# Nanobody substitutions against an acyl carrier protein

The target is an acyl carrier protein from Pinirhizobacter: MSTIPAEALSNDDILARLKDVLHETFEIDPAKVTPEAHLFTDLELDSIDAIDLAIQVQDMTGARIKPEDFKSVRTVGDVVATVRALIER

The starting nanobody, numbered sequentially along its chain, is: QVQLVESGGGVVQPGRSLRLSCAASGSLSSLVIIGWYRQAPGKQRELVASIITRFDETNYADSVKGRFTISRDNSKNTMYLQMNSLKPEDTAVYYCYAIKLDFRPGRRAERYYYWGQGTQVTVSS

A model of the two together, with the target as the first chain:
């Protein structure tokens, strides 16, 4: 998985890539992956899946995730916002 | 293959402190979660403290929050549990544990769980 360039992708581009990751890695139907979907309740990820996903985001962006980057993340939209913030730093 | 070895258990009076150590045979940085569980007689094993290593995020059981501190020294491949203000309710066998994720392209990571042999902590007056 290549690092996303610093010239930020659009939010739609980020969402599309996140859909691919969630489908390919976690077997989640892309139709369920909306910005409003909750990672644990709607997509049924467990806490270890969330760590797996966070590591993939860190590798994708080349940036270190800090605890504050991830404490408030509950939905797919939150992940998209986190990815954008990491790309822009 | 990771091996975990605990040390530092013992018998202490209430209010005293102990420090547990857990030495790993591999790099702690390659493990995604490291931490401590405990099991008191007749009870289920419960989480005490953990670190998510990539993010340096620590988590504590409510019963130990403010009294116990988990830490690590990556150069020594060792994690620690500092246990202050010990209570009789803290009496248990303490296990270090770790989780490794083995990433596979286009697939959910394989999960590997490692446990130490346990070290007894007894808090009695």
């Amino acid at each position: 998985m290549s690092t996303i360039p610093a010239e930020a992708l659009s939010n739609d581009d980020i969402l599309a890539r996140l859909k691919d990751v969630l489908h390919e890695t976690f077997e989640i139907d892309p139709a369920k992956v909306t910005p409003e979907a909750h990672l644990f309740t709607d997509l049924e990820l467990d806490s270890i899946d969330a760590i797996d996903l966070a590591i993939q985001v860190q590798d994708m962006t080349g940036a270190r995730i800090k605890p504050e980057d991830f404490k408030s993340v509950r939905t797919v939209g939150d992940v998209v916002a986190t990815v954008r913030a990491l790309i822009e730093r | 293959q990771v091996q975990l070895v605990e040390s530092g258990g013992g018998v202490v009076q209430p209010g005293r402190s102990l420090r547990l150590s857990c030495a790993a045979s591999g790099s702690l940085s390659s493990l995604v979660i490291i931490g401590w569980y405990r099991q008191a007689p007749g009870k289920q094993r419960e989480l005490v403290a953990s670190i998510i290593t990539r993010f340096d995020e620590t988590n504590y059981a409510d019963s130990v929050k403010g009294r116990f501190t988990i830490s690590r020294d990556n150069s020594k491949n060792t994690m620690y549990l500092q246990m202050n203000s010990l209570k009789p309710e803290d009496t248990a066998v303490y296990y270090c544990y770790a989780i490794k994720l083995d990433f596979r392209p286009g697939r959910r990571a394989e999960r590997y769980y490692y446990w130490g042999q346990g070290t007894q902590v007894t808090v009695s007056s």

All structures and binding effects here are computed, and would take experiments to confirm.

## Trial 1: glutamate 57 to threonine, arginine 111 to lysine

The variant scores below the starting design and cannot be placed confidently. Originally, CDR2's Glu57 lies against target Phe70, while CDR3's Arg111 forms salt bridges with target Asp46 and Asp49 and rests on Ile48. Lysine keeps the charge but may span two carboxylates less well than a guanidinium.

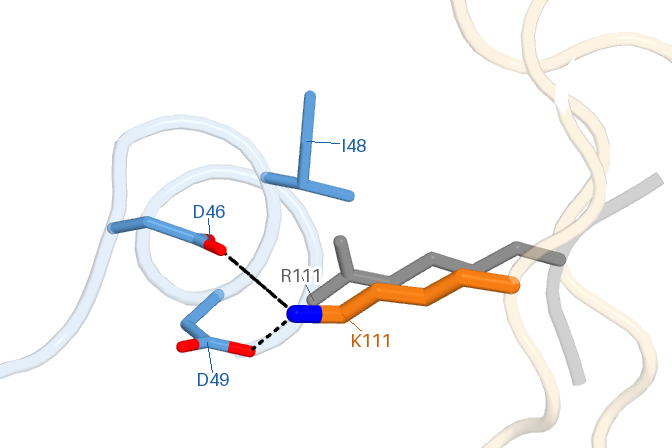
Arginine 111 to lysine near target Asp46, Ile48 and Asp49, with the old side chain gray, the new orange and the target blue. Only one of the repeated predictions is pictured each time, with dashes for its possible hydrogen bonds; some don't hold up in repeat predictions, and the text doesn't count them.

## Trial 2: phenylalanine 55 to tyrosine, arginine 108 to asparagine

This pair is predicted to bind far worse, with no reliable pose. In the incumbent, still the starting design, CDR2's Phe55 sits against target Ala54, Ile65 and Phe70, where a hydroxyl may be unwelcome. CDR3's Arg108 hydrogen-bonds to the target backbone at Thr25 and Phe26 and pairs with Asp49, a salt bridge asparagine cannot make.

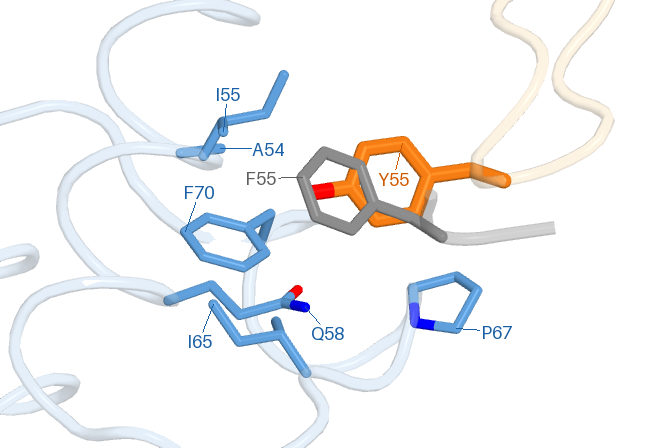
Phenylalanine 55 to tyrosine near target Ala54, Ile65 and Phe70.

## Trial 3: leucine 101 to histidine, arginine 111 to tryptophan

These substitutions are expected to hurt badly, and the binding mode becomes uncertain. CDR3's Leu101 ordinarily leans on target Ile48 and Asp52. Histidine is more polar, and tryptophan offers no charge to the aspartates that Arg111 engages; either could be responsible.

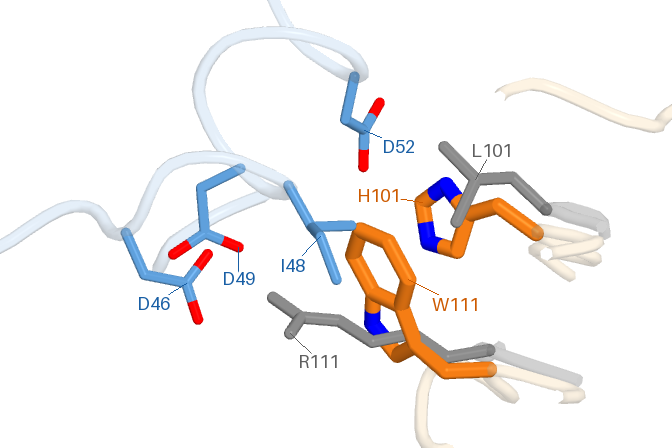
Histidine 101 and tryptophan 111, laid onto the incumbent's pose, near target Asp46, Ile48, Asp49 and Asp52.

## Trial 4: phenylalanine 55 to glutamine, aspartate 56 to glutamate

By the score, the result is far inferior, and it has no dependable pose. CDR2's Asp56 only grazes target Pro67, so the likelier cause is offering a polar amide to the hydrophobic patch under Phe55.

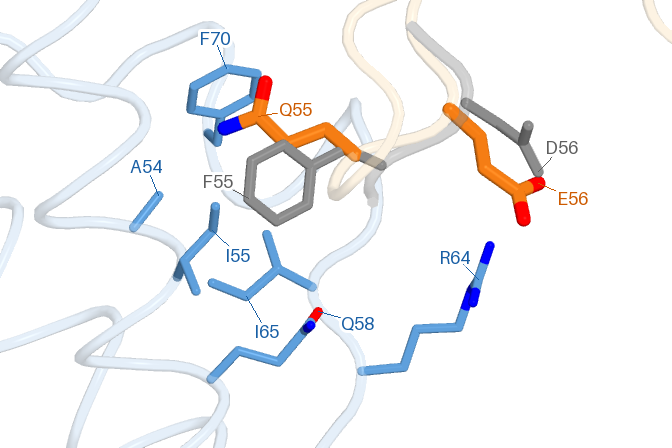
Glutamine 55 and glutamate 56, laid onto the incumbent's pose, near target Ala54, Arg64, Ile65 and Phe70.

## Trial 5: valine 32 to phenylalanine, phenylalanine 55 to asparagine

The design scores far below the incumbent, its placement unresolved. CDR1's Val32 just reaches target Ile51 and Ile55, and a ring might crowd them. Asparagine, meanwhile, gives up the nonpolar surface of Phe55.

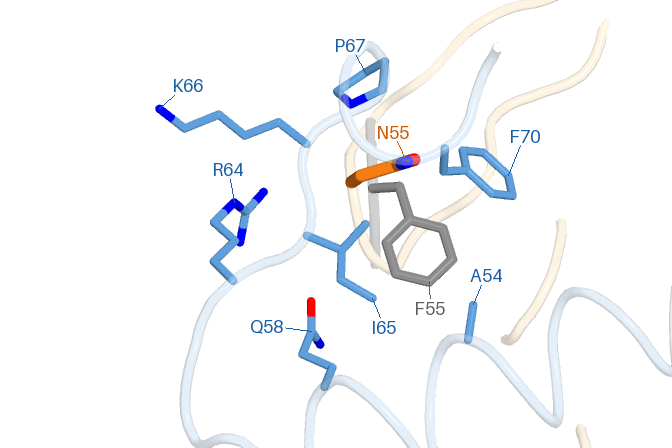
Phenylalanine 55 to asparagine, laid onto the incumbent's pose, near target Ala54, Ile65 and Phe70.

## Trial 6: leucine 101 to glycine, alanine 109 to glycine

Predicted binding is much worse, and no convincing complex emerges. Glycine removes Leu101's packing. It could in principle keep Ala109's backbone hydrogen bond to target Asp52, but two glycines probably loosen CDR3.

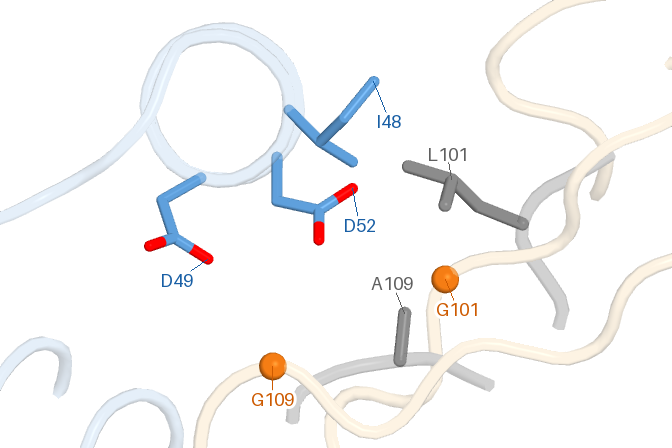
Glycines at 101 and 109 near target Ile48, Asp49 and Asp52.

## Trial 7: valine 32 to leucine, alanine 109 to proline

This variant scores above the starting design and becomes the incumbent. The longer Leu32 packs properly against target Ile51. Pro109, lacking an amide hydrogen, gives up the bond to target Asp52 but settles against Thr25, and may stiffen the loop. Binder Arg107 gains a backbone hydrogen bond with target Glu24, and binder Glu57 shifts from target Phe70 to Pro67. Binder Phe55 also leaves Phe70, and Phe103 eases off target Asp52. Neither substitution can be credited alone.

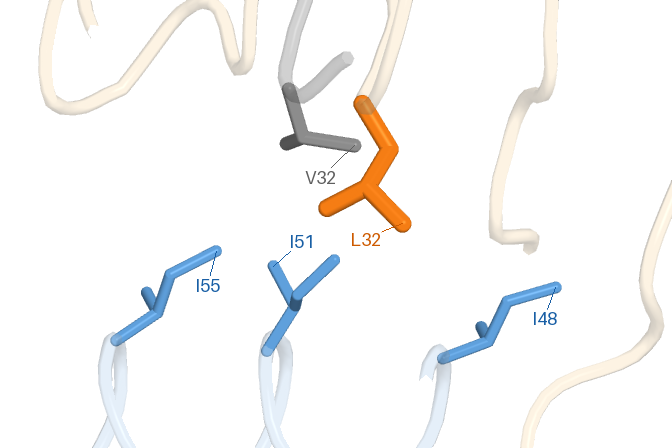
Valine 32 to leucine near target Ile48, Ile51 and Ile55.

## Trial 8: glutamate 57 to lysine, tyrosine 113 to tryptophan

The pair is expected to hurt. Lys57 touches target Pro67 as glutamate did, so the contacts say little about the charge reversal. Trp113 in CDR3 fails to keep tyrosine's contact with target Ile48, and binder Phe55 slips off target Gln58; that lost packing may be the cost.

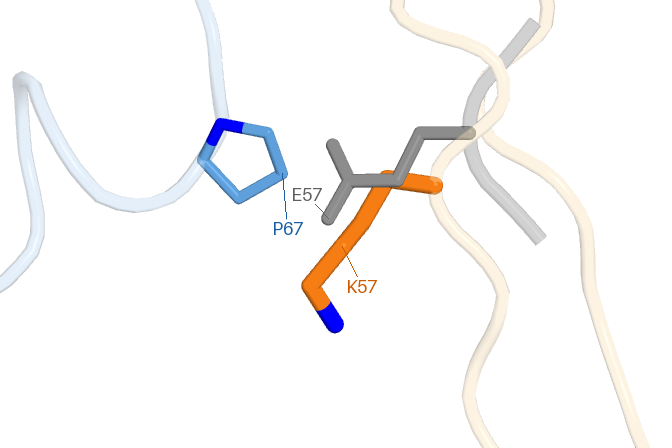
Glutamate 57 to lysine beside target Pro67.

## Trial 9: arginine 54 to proline, proline 109 to glutamate

The incumbent remains superior by the score. Pro54 in CDR2 still meets target Ile55 but lacks arginine's salt bridge to Asp59. Glu109 trades packing on target Thr25 for a probably repulsive position near Asp49 and Asp52. Backbone bonds from binder Arg107 and Arg108 to target Glu24 and Thr25 disappear, as does binder Ile33's contact with target Ile51.

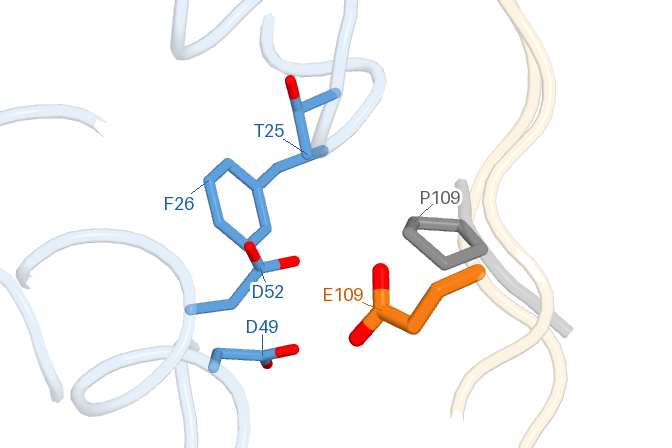
Proline 109 to glutamate near target Thr25, Phe26, Asp49 and Asp52.

## Trial 10: leucine 32 to valine, phenylalanine 55 to aspartate

This combination scores far below the incumbent and yields no trustworthy pose. Valine shortens the reach toward target Ile51, but the starting design docked with it. Suspicion falls mainly on the carboxylate, which replaces a ring lying against target Ala54, Ile55 and Gln58.

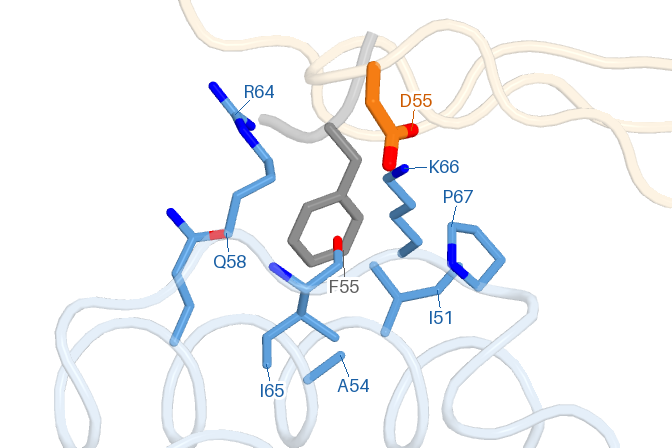
Phenylalanine 55 to aspartate near target Ile51, Ala54, Gln58 and Ile65.

## Trial 11: phenylalanine 55 to leucine, glutamate 57 to aspartate

The variant is predicted to bind better, and both substitutions carry forward. Leu55 keeps target Ala54 and Ile55 and exchanges Gln58 for Phe70, while Asp57 stays on target Pro67. Binder Arg54 gains a backbone hydrogen bond to target Gln58, and binder Asp56 a salt bridge with target Arg64. The smaller side chains may together let CDR2 seat more snugly.

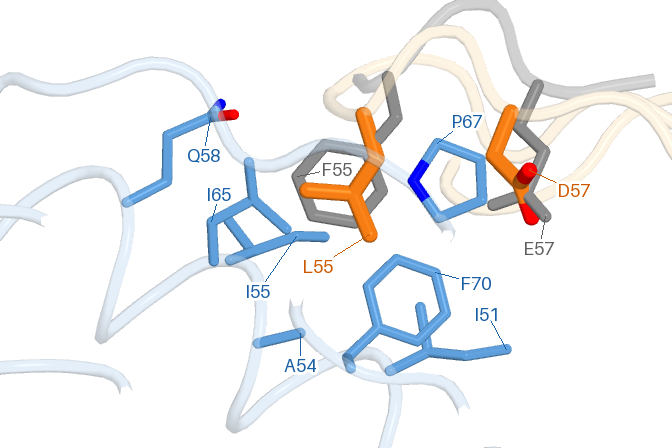
Leucine 55 and aspartate 57 near target Ala54, Ile55, Pro67 and Phe70.

## Trial 12: arginine 107 to isoleucine, proline 109 to alanine

By the score, this design is inferior. Ile107, like arginine, only skims target Glu24, Thr25 and Glu27, but brings no positive charge to that acidic stretch. Ala109 retains just a trace of proline's contact with Thr25. Either loss could matter.

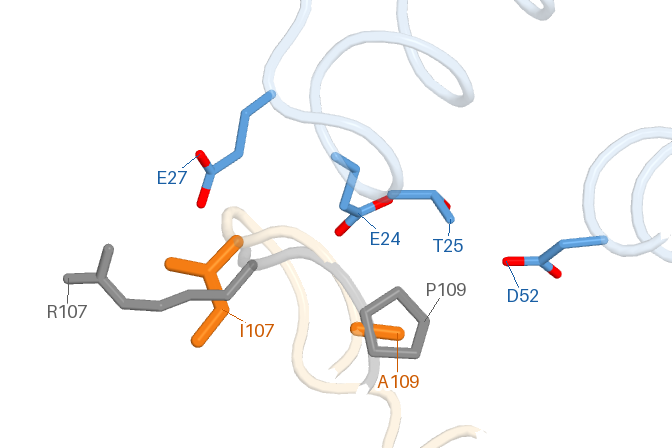
Isoleucine 107 and alanine 109 near target Glu24, Thr25, Glu27 and Asp52.

## Trial 13: leucine 55 to isoleucine, tyrosine 113 to arginine

The substitutions are expected to hurt severely, leaving the pose in doubt. Isoleucine is as hydrophobic as leucine, but its β-branch may fit poorly against target Ala54, Ile55 and Phe70. Tyr113 now hardly reaches target Ile48, though arginine there could disturb CDR3 itself. The contacts do not settle the cause.

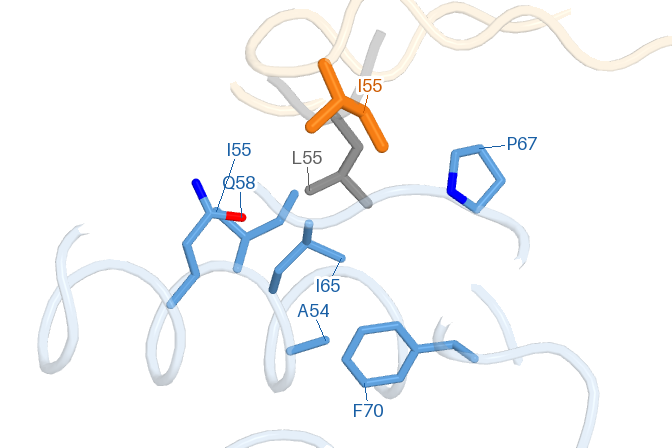
Leucine 55 to isoleucine near target Ala54, Ile55 and Phe70.

## Trial 14: arginine 54 to isoleucine, leucine 55 to phenylalanine

The variant scores below the incumbent. Ile54 keeps target Ile55 but loses the bonds to Gln58 and Asp59, while Phe55 returns to target Ala54, Ile65 and Phe70. Binder Asp57 gains a salt bridge with target Lys71, and binder Ile99 and Leu101 gain packing on target Ile48. That apparently fails to compensate, especially as binder Arg108 loses its backbone bond to target Glu27 and Pro109 leaves target Thr25.

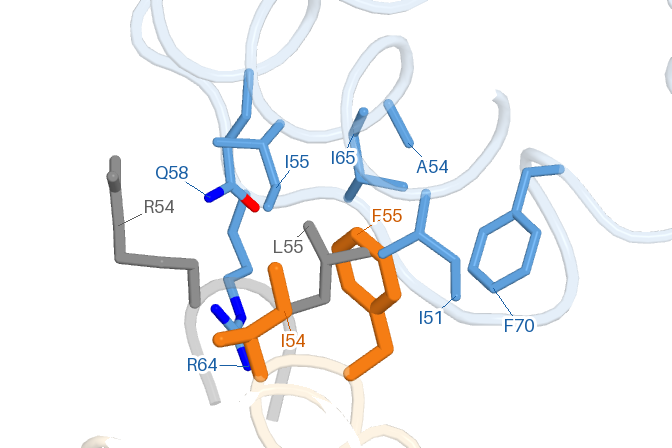
Isoleucine 54 and phenylalanine 55 near target Ala54, Ile55, Gln58, Ile65 and Phe70.

## Trial 15: arginine 54 to asparagine, arginine 111 to isoleucine

Binding is predicted to be far worse, with no credible docking. Both charged anchors go at once, Arg54 from target Asp59 and Arg111 from target Asp46 and Asp49. Neutral replacements cannot form those salt bridges, which plausibly explains the result.

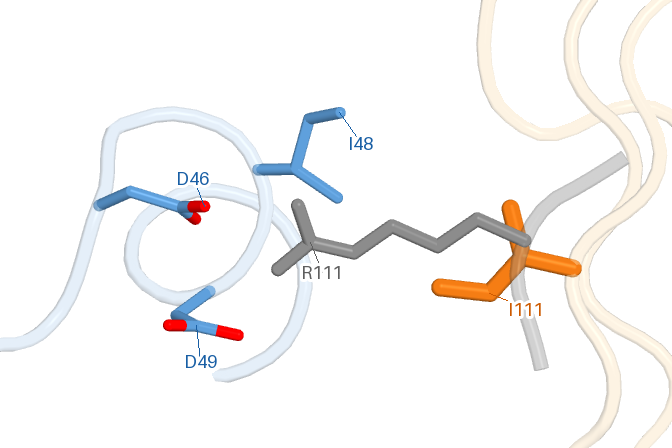
Arginine 111 to isoleucine, laid onto the incumbent's pose, near target Asp46, Ile48 and Asp49.

## Trial 16: phenylalanine 103 to arginine, arginine 107 to lysine

This design is superior by the score and becomes the incumbent. Where CDR3's Phe103 merely brushed target Asp52, Arg103 forms a salt bridge with it. Lys107 preserves both the charge and the glancing contacts with target Glu24, Thr25 and Glu27. The new ion pair is the likelier contributor, although it is not tested alone.

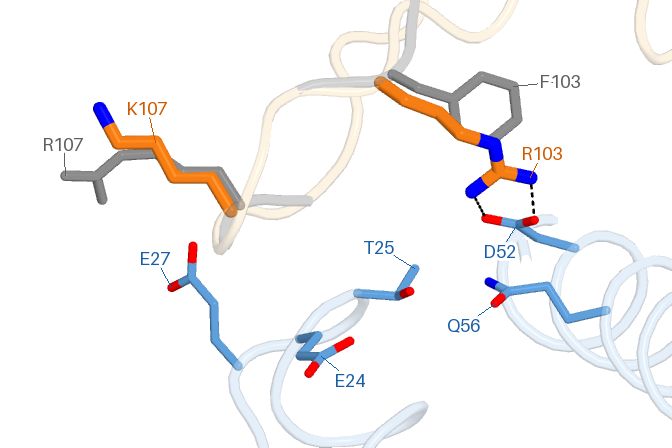
Arginine 103 and lysine 107 near target Glu24, Thr25, Glu27 and Asp52.

## The best design

The last incumbent scores far above the start and has a confidently predicted interface. It carries Leu32, Leu55, Asp57, Arg103, Lys107 and Pro109.

Its sequence is: QVQLVESGGGVVQPGRSLRLSCAASGSLSSLLIIGWYRQAPGKQRELVASIITRLDDTNYADSVKGRFTISRDNSKNTMYLQMNSLKPEDTAVYYCYAIKLDRRPGKRPERYYYWGQGTQVTVSS

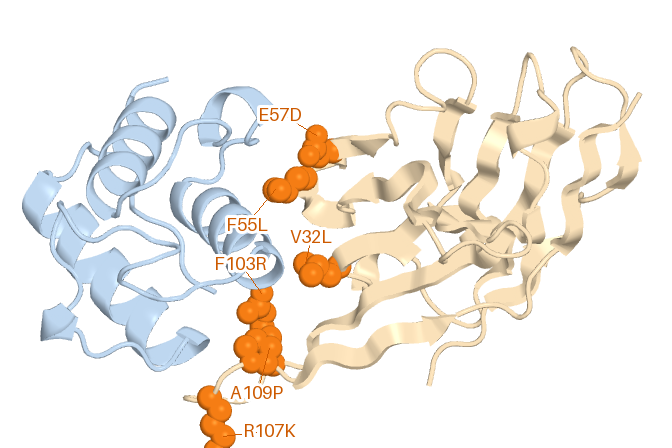
The whole final complex, with the target pale blue, the binder pale orange and side chains that differ from the start as orange spheres.

## What the target wants

The predictions favor positive charge around a hydrophobic center, though paired substitutions make each preference an inference. Binder Arg111 serves target Asp46 and Asp49, Arg108 also reaches Asp49, Arg103 meets Asp52, and Arg54 meets Asp59. Binder Asp56 supplies the opposite charge for target Arg64.

For packing, the favored design puts Leu32 and Ile52 against target Ile51, Leu55 against target Ile55, Leu101 against target Asp52, and Pro109 against target Thr25.

The predictions argue against polar or charged residues at binder position 55, where even isoleucine is suspect, and against an acid at 109 or glycines at 101 and 109. They also discourage replacing the arginines at 54, 108 and 111: even lysine at 111 comes with a lower score.